# Substitutions in a minibinder against a Bacteroidales metallophosphoesterase

Target metallophosphoesterase: MGNHEFYKYYDIATLANGYCLEIRHNVHSYYNDTIHLDDTDIIVSTLWGHIPLQEAYFTESVISDFRRILYKGEKLTFAEFNKECERCVEFIQNAVIASRAKHKIVMTHHVPSFRMQHPKFANSKANGAFTVELEGYIQSCDIEYWIYGHSHYNVDMKIGNTQCVTNQLGYVFHNEHLTFNPGKFIELD

Starting binder: MPPPEHVLIIMRDLSDPDGRKRYIAIVDEPNPIELAEEVAERLRRRLGSDEVVIEEIIVLRRS

Predicted starting complex, target first:
Amino acid sequence: MGNHEFYKYYDIATLANGYCLEIRHNVHSYYNDTIHLDDTDIIVSTLWGHIPLQEAYFTESVISDFRRILYKGEKLTFAEFNKECERCVEFIQNAVIASRAKHKIVMTHHVPSFRMQHPKFANSKANGAFTVELEGYIQSCDIEYWIYGHSHYNVDMKIGNTQCVTNQLGYVFHNEHLTFNPGKFIELD
Amino acid sequence: MPPPEHVLIIMRDLSDPDGRKRYIAIVDEPNPIELAEEVAERLRRRLGSDEVVIEEIIVLRRS
Repeated sequence: MGNHEFYKYYDIATLANGYCLEIRHNVHSYYNDTIHLDDTDIIVSTLWGHIPLQEAYFTESVISDFRRILYKGEKLTFAEFNKECERCVEFIQNAVIASRAKHKIVMTHHVPSFRMQHPKFANSKANGAFTVELEGYIQSCDIEYWIYGHSHYNVDMKIGNTQCVTNQLGYVFHNEHLTFNPGKFIELD
Repeated sequence: MPPPEHVLIIMRDLSDPDGRKRYIAIVDEPNPIELAEEVAERLRRRLGSDEVVIEEIIVLRRS
């Protein structure tokens, strides 16, 4: 059962860095943590996004997160959304610096650059709910792969030395599944 | 239809001499644990190896 169990009472203030739930043997759910697999570190973060003030009213009105998610018992606001993104970015940056692994992999739910944004949303006033611009950071760091989702738009591209990759099913009735590749694998030597 | 889970399936190919090579599948589908063996079987066919094992399944907590 996915996140539907928490659908009505999602309060992101209950999620702390290092949250880990063992679902079953070798299956774990994480919030802002690093999975250490001998020579490979997988740094996991939701990431969230950055919503400019001028887009806040519209974004809160059309993005379901602001109807379905709480923060400290209150309706999630764009300001707390943005602050959680800042906390996630800080976590990722600290985890990358701390890692001594041969392979450093970042996995986020949200999109780490507008360069990967679906063209049909170029004029949307809600783009900050999906994406935060981290291109400058990514160019400056030692991340091998950055795996992302949420956009329902499958674009692979390199930023600096980092391969930004995705493989999203999307919504079938919107034909978003047509670029999903069940045979796609990232290979780490 | 419920939204899919965002999951990574971490696999190793034990036929590799060092046993160190890893493969990552990005799975954005419902019931990703039930699909994990199908994903591993796709990799076995791709590599021509019967010795692919699942090392870890990572679920990204969704909001």

All structures and binding outcomes here are computational estimates, and none has been measured.

## Variant 1

The binder receives aspartate in place of Arg42, valine in place of Ile57 and leucine in place of Ile58. Helical Arg42 rests on target Pro182, while the isoleucines occupy the third strand, against target Val27, Tyr30, Ile35 and Ile42.

Predicted binding is weaker than that of the starting design, which remains the working design. Both strand positions keep their partners, but Asp42 finds none and the pose shifts. Aspartate may be too short to reach the proline.

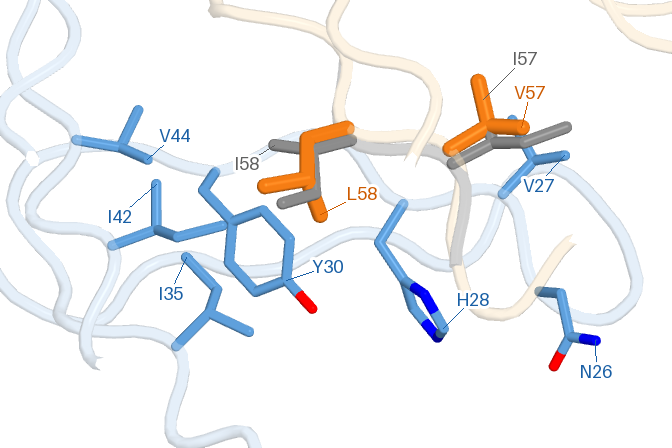
Leucine in place of Ile58 and valine in place of Ile57 near target Val27, Tyr30 and Ile35, with old side chains gray, new ones orange and target residues blue. The close-ups each come from a single predicted structure, whose polar contacts are dashed; a bond that most other predictions lack is treated as absent in the text.

## Variant 2

The helix takes isoleucine in place of Val39, tyrosine in place of Arg42 and methionine in place of Arg46. Val39 grazes target Phe185, Arg42 meets Pro182, and Arg46 hydrogen-bonds to the Gly183 backbone.

Affinity is expected to fall, so the variant is dropped. All three newcomers pack on target Phe185, which apparently does not make up for losing the hydrogen bond and binder Glu29's contact with target Phe180.

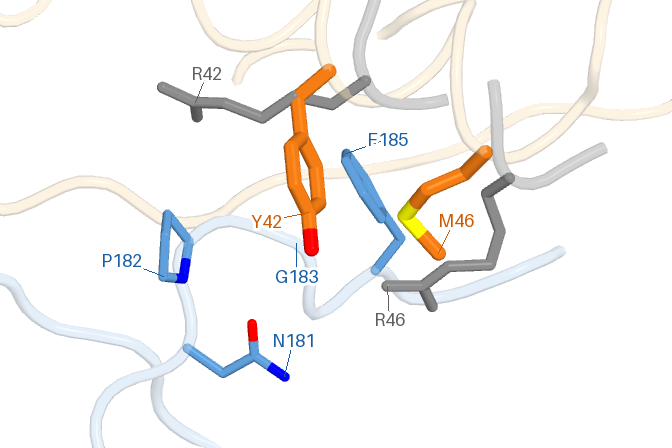
Tyrosine in place of Arg42 and methionine in place of Arg46, beside target Pro182, Gly183 and Phe185.

## Variant 3

This variant has phenylalanine in place of Pro3, valine in place of Leu8, glutamate in place of Ile26 and alanine in place of Glu29. Pro3 has no steady partner. Leu8 and Ile26, on the first and second strands, share target Ile147, and Glu29 touches target Phe180.

Modelled binding is preserved, and the starting design stays. Val8 retains only target Met107. Glu26 still reaches target Ile147 and hydrogen-bonds to the Asn167 backbone, perhaps offsetting lost packing.

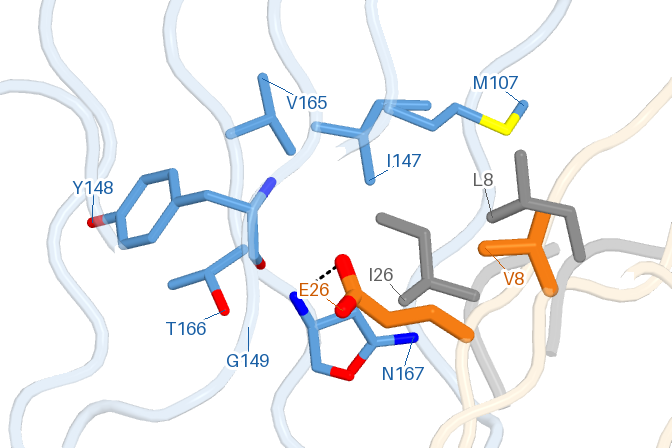
Glutamate in place of Ile26 and valine in place of Leu8, near target Met107, Ile147 and Asn167.

## Variant 4

Leucine goes in place of Tyr23, and histidine in place of both Ile24 and Arg46. On the second strand, Tyr23 contacts target Glu187, while Ile24 pairs its backbone with target Ile186 and packs on Leu188. Arg46 bonds to target Gly183.

These substitutions make predicted binding far weaker and are discarded. The binder docks differently, with His24 paired to target Tyr30. A polar ring may fit poorly beside target Leu188.

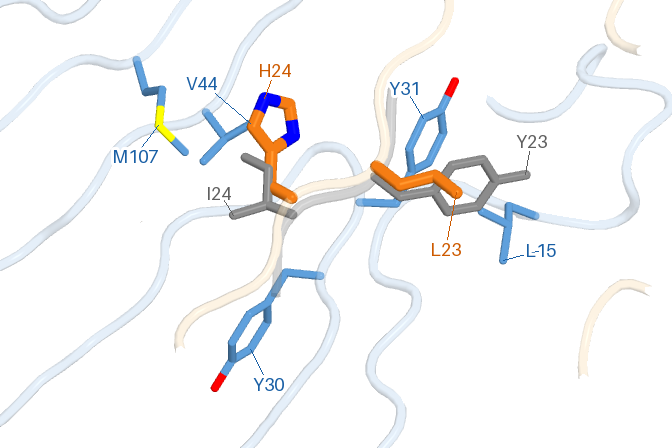
Histidine in place of Ile24 and leucine in place of Tyr23, with the old binder overlaid on the new pose near target Tyr30, Val44 and Met107.

## Variant 5

The substitutions are phenylalanine in place of His6, glutamate in place of Asp28, lysine in place of Val59 and valine in place of Arg61. His6 touches target Met107, and Asp28 meets Gln168 and Leu169. Val59 and Arg61 pair with the target strand around Tyr30, packing on Ile23 and on Leu15 and Tyr19 respectively.

This is probably a better binder by prediction, and it becomes the working design. Phe6 extends to target His109, Ile147, Tyr148 and Gly149, and Glu28 reaches His150. Lys59 keeps the old contacts, and Val61 adds target Tyr31. Broader nonpolar packing plausibly helps, though no substitution is isolated.

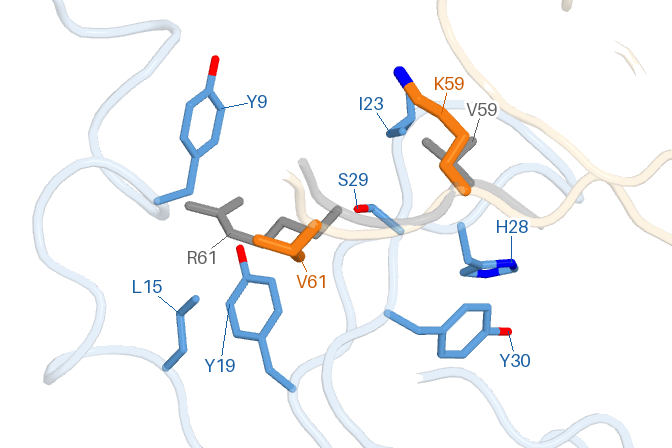
Valine in place of Arg61 and lysine in place of Val59, beside target Leu15, Tyr19, Ile23 and Tyr30.

## Variant 6

Next come glutamine in place of Glu29, isoleucine in place of Leu43 and valine in place of Leu60. Glu29 now contacts target Tyr171, Leu43 rests on Phe185, and Leu60 sits among Val44, Ser45, Met107, Thr108 and His109.

The variant is predicted to hold the target better than the working design, and replaces it. Gln29 packs on target Leu169 and Phe180, Ile43 adds Gly183, and Val60 trades Met107 and Thr108 for Thr46. Binder Ile26 gains a backbone bond to target Lys184, so better seating of the second strand may contribute.

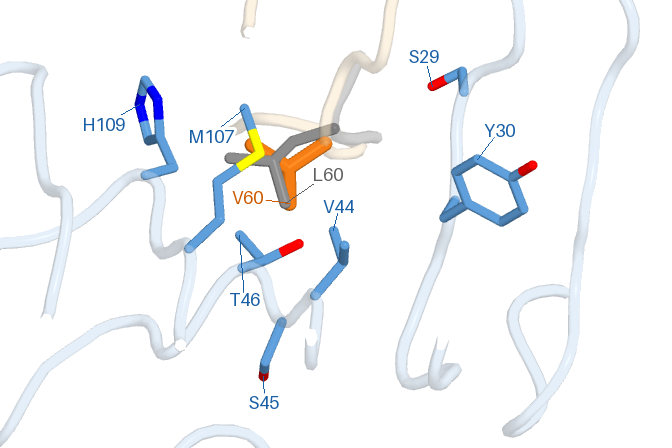
Valine in place of Leu60, among target Val44, Ser45, Thr46 and His109.

## Variant 7

The binder takes leucine in place of Tyr23, lysine in place of both Glu28 and Ile43, and methionine in place of Lys59. Tyr23 and Ile43 share target Phe185, Glu28 bonds to the backbone at His150, Asn167 and Leu169, and Lys59 lies on Ile23.

Computed binding is weaker, and the working design stands. Lys28 exchanges those bonds for contact with target Gly149, Leu23 leaves Phe185, and Met59 leaves Ile23. Loosening of the second strand is a likely cost.

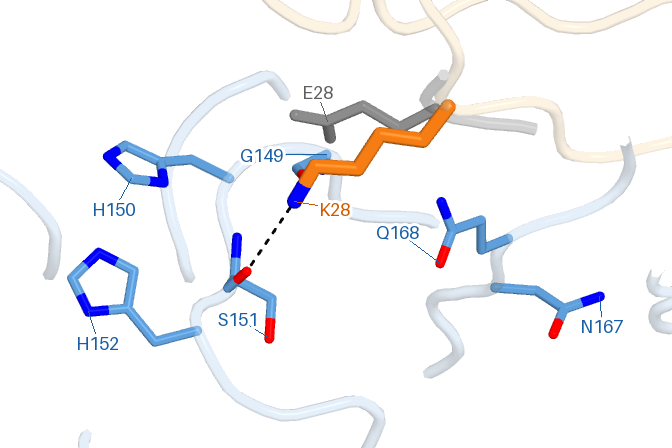
Lysine in place of Glu28, near target Gly149, His150 and Asn167.

## Variant 8

This set puts histidine in place of Ile24, arginine in place of both Pro30 and Ile57, and asparagine in place of Val60. Pro30 only brushes target Leu169; the others pack on target Leu188, Val27 and Val44 respectively.

A large loss of affinity is predicted, and nothing is kept. No reliable pose emerges, so contacts cannot explain it. Placing polar groups at several nonpolar sites is a plausible cause.

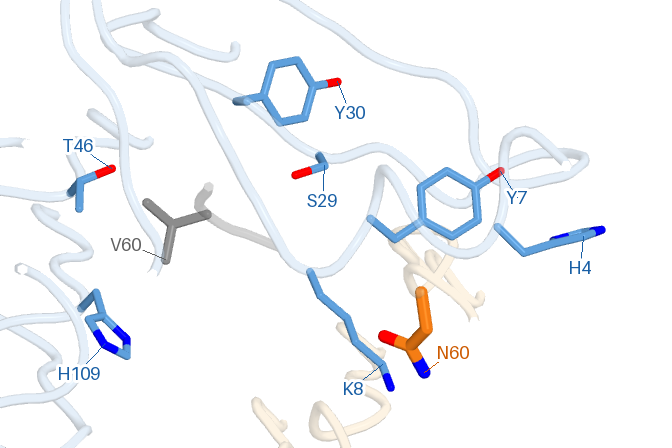
Asparagine in place of Val60, overlaid on the earlier pose near target Tyr30, Thr46 and His109.

## Variant 9

Isoleucine goes in place of both Val39 and Val60, tyrosine in place of Arg42 and glycine in place of Arg62. The helix residues lie by target Pro182, while Val60 and Arg62 touch His109.

Predicted binding is maintained, leaving the working design unchanged. Ile60 regains target Met107 and Thr108, while Gly62 leaves His109. Ile39 and Tyr42 appear tolerable here, which hints that methionine caused variant 2's loss, although the backgrounds differ.

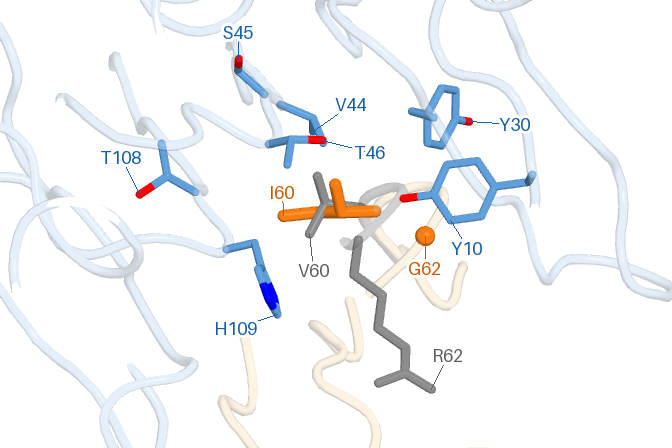
Isoleucine in place of Val60 and glycine in place of Arg62, near target Tyr10, Val44 and His109.

## Variant 10

Here glutamine stands in place of Leu8, leucine in place of Tyr23 and alanine in place of Val60. Leu8 covers target Met107 and Ile147, Tyr23 covers Phe185 and Glu187, and Val60 lies against Val44.

Together they make predicted binding much weaker and are set aside. Without a dependable pose, one can only infer that glutamine is too polar for its site or that the smaller side chains leave gaps.

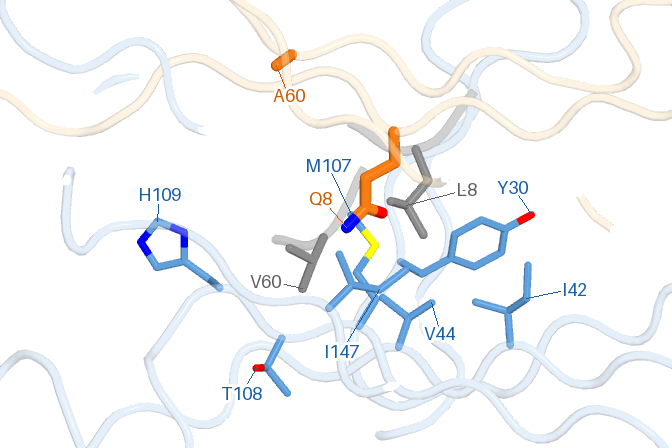
Alanine in place of Val60 and glutamine in place of Leu8, overlaid on the earlier pose near target Val44, Met107 and Ile147.

## Variant 11

The substitutions are methionine in place of Arg22, glutamine in place of Ile26, glutamate in place of Ile43 and leucine in place of Lys59. Arg22 forms a salt bridge with target Asp38. The others pack on target Ile147, Phe185 and Ile23 respectively.

The prediction is probably a far worse binder, which is dropped. The second strand slips: Met22 takes over pairing with target Ile186, and Gln26 moves to Asn167 and Leu169. Since glutamate was tolerated at position 26, polarity there is an insufficient explanation; the lost salt bridge may have helped fix the alignment.

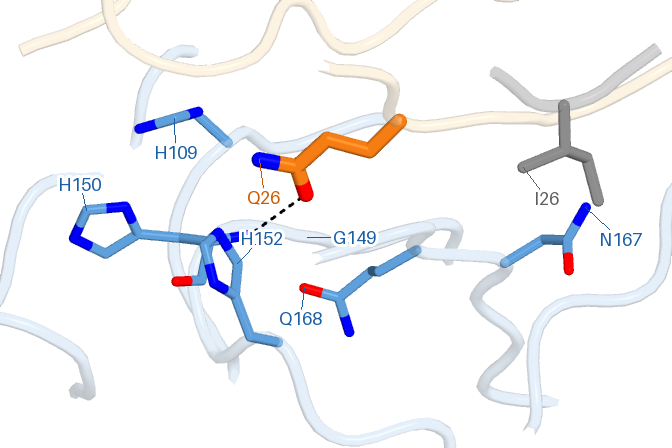
Glutamine in place of Ile26, with the old binder overlaid on the new pose near target His150, Asn167 and Gln168.

## Variant 12

The binder receives valine in place of Lys21, asparagine in place of Lys59, threonine in place of Val61 and arginine in place of Ser63. Lys21 forms salt bridges with target Glu187 and Asp189. Lys59 and Val61 pair with target Tyr30, and Ser63 meets Trp48 and Asp65.

This variant is expected to bind far less well and is not retained. The salt bridges and Tyr30 pairing vanish, and Thr61 turns to target His109. The third strand's end seems to come unseated.

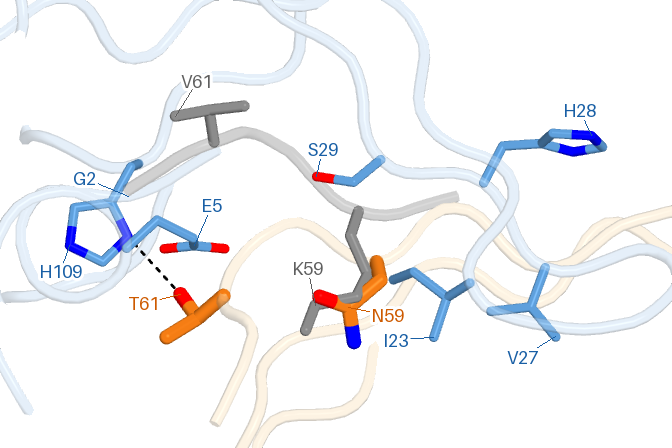
Asparagine in place of Lys59 and threonine in place of Val61, near target Ile23, Ser29 and His109.

## Variant 13

Methionine goes in place of Phe6, isoleucine in place of Val27 and lysine in place of Arg62. Phe6 spans target Met107 and Ile147 to Gly149, Val27 skims Phe180, and Arg62 touches His109.

Modelled binding is on par with the working design, which stays. Met6 keeps target Met107 and Tyr148, Ile27 packs on Phe180, and Lys62 retains His109. An aromatic ring at position 6 seems dispensable.

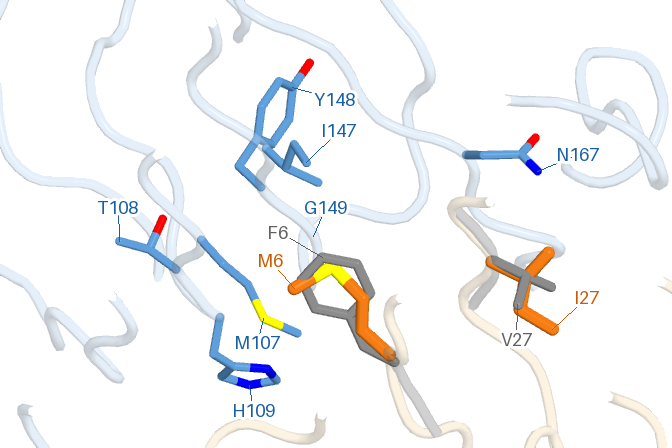
Methionine in place of Phe6 and isoleucine in place of Val27, near target Met107, Tyr148 and Asn167.

## Variant 14

This variant has leucine in place of Phe6, serine in place of Val27, glutamate in place of Arg46 and glycine in place of Arg62. Phe6 and Arg62 pack as before, while Val27 and Arg46 are only marginally engaged.

Probably no real difference in affinity is to be expected, and the working design continues. Leu6 keeps only target Met107, Ser27 meets Phe180, Glu46 meets Phe185, and Gly62 bonds to His109 through its backbone. These positions appear permissive.

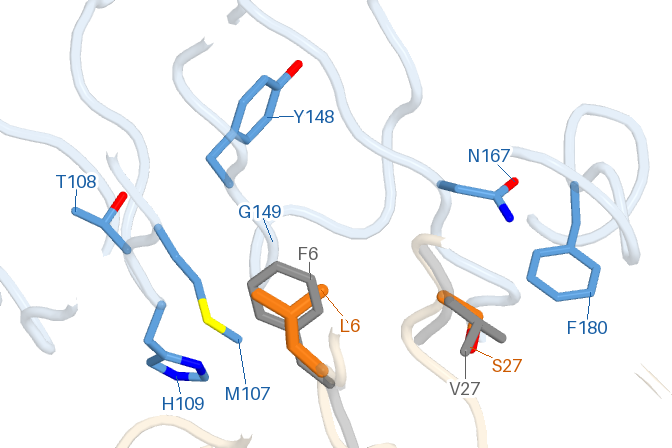
Leucine in place of Phe6 and serine in place of Val27, near target Met107 and Phe180.

## Variant 15

Tyrosine stands in place of Phe6, alanine in place of Ile26 and asparagine in place of Glu55. Phe6 and Ile26 share target Ile147, Ile26 also covers Thr166 and Asn167, and Glu55 hardly engages.

Predicted binding is diminished, so these are not adopted. Tyr6 adds hydrogen bonds to the target backbone at Tyr148 and Asn167, but Ala26 loses all its packing and binder Lys21 loses its bridge to target Asp189. Those losses probably outweigh the new bonds.

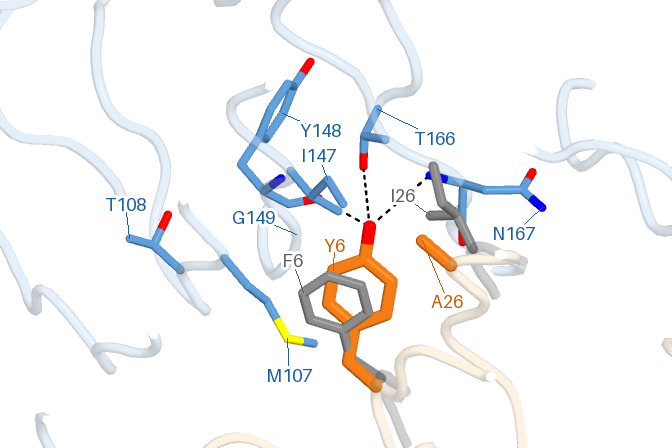
Tyrosine in place of Phe6 and alanine in place of Ile26, near target Ile147, Tyr148 and Asn167.

## Variant 16

The binder takes threonine in place of Val27, alanine in place of Val61 and phenylalanine in place of Arg62. Val27 skims target Phe180, Val61 packs around Leu15 and Tyr19, and Arg62 touches His109.

These make no real difference to predicted binding and are not carried forward. Thr27 stays marginal, and Ala61 preserves the pairing with target Tyr30. Phe62 covers target Tyr10, Leu15 and Tyr19, possibly replacing packing that alanine gives up.

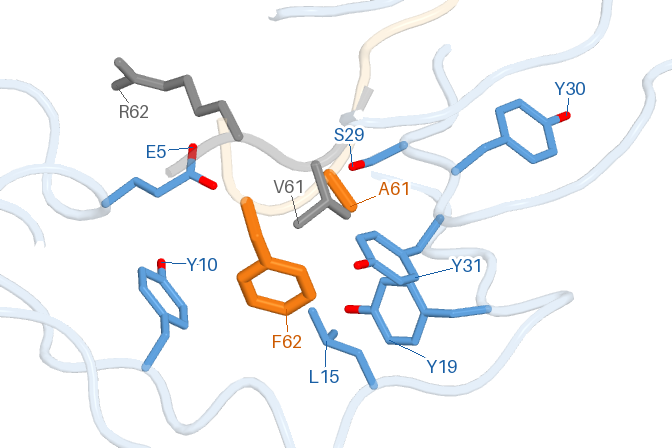
Alanine in place of Val61 and phenylalanine in place of Arg62, near target Tyr10, Leu15 and Tyr19.

## What the target favors

The best design is variant 6, which includes variant 5's substitutions and is predicted to bind far better than the start.

Its sequence: MPPPEFVLIIMRDLSDPDGRKRYIAIVEQPNPIELAEEVAERIRRRLGSDEVVIEEIIKVVRS

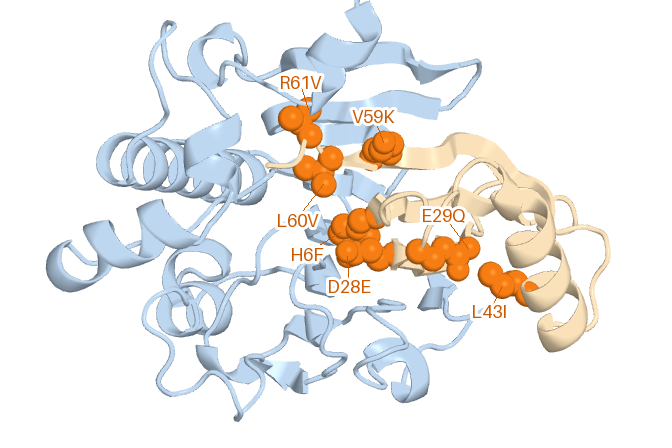
The final complex, with the target pale blue, the binder pale orange and side chains that differ from the start as orange spheres.

The predictions favor backbone pairing on two fronts: binder residues 22 to 28 along target Leu188, Ile186, Lys184 and Asn167, and residues 57 to 61 along target Asn26 to Tyr30. Because substitutions came in groups, the side-chain preferences are inferences.

On the binder, they favor aliphatic residues at 8, 24 and 43, valine or isoleucine at 60, and enough length at 26 to reach target Ile147. Lys21 and Arg22 complement the target's acidic Glu187, Asp189 and Asp38, while Tyr23, Glu28 and Lys59 are worth keeping. Position 6 accepts several nonpolar residues, and 27 and 62 vary freely.

The predictions disfavor polar residues at 8, 24, 43 and 60, alanine at 26 or 60, leucine at 23, and combinations that remove the salt bridges or disturb either strand's pairing.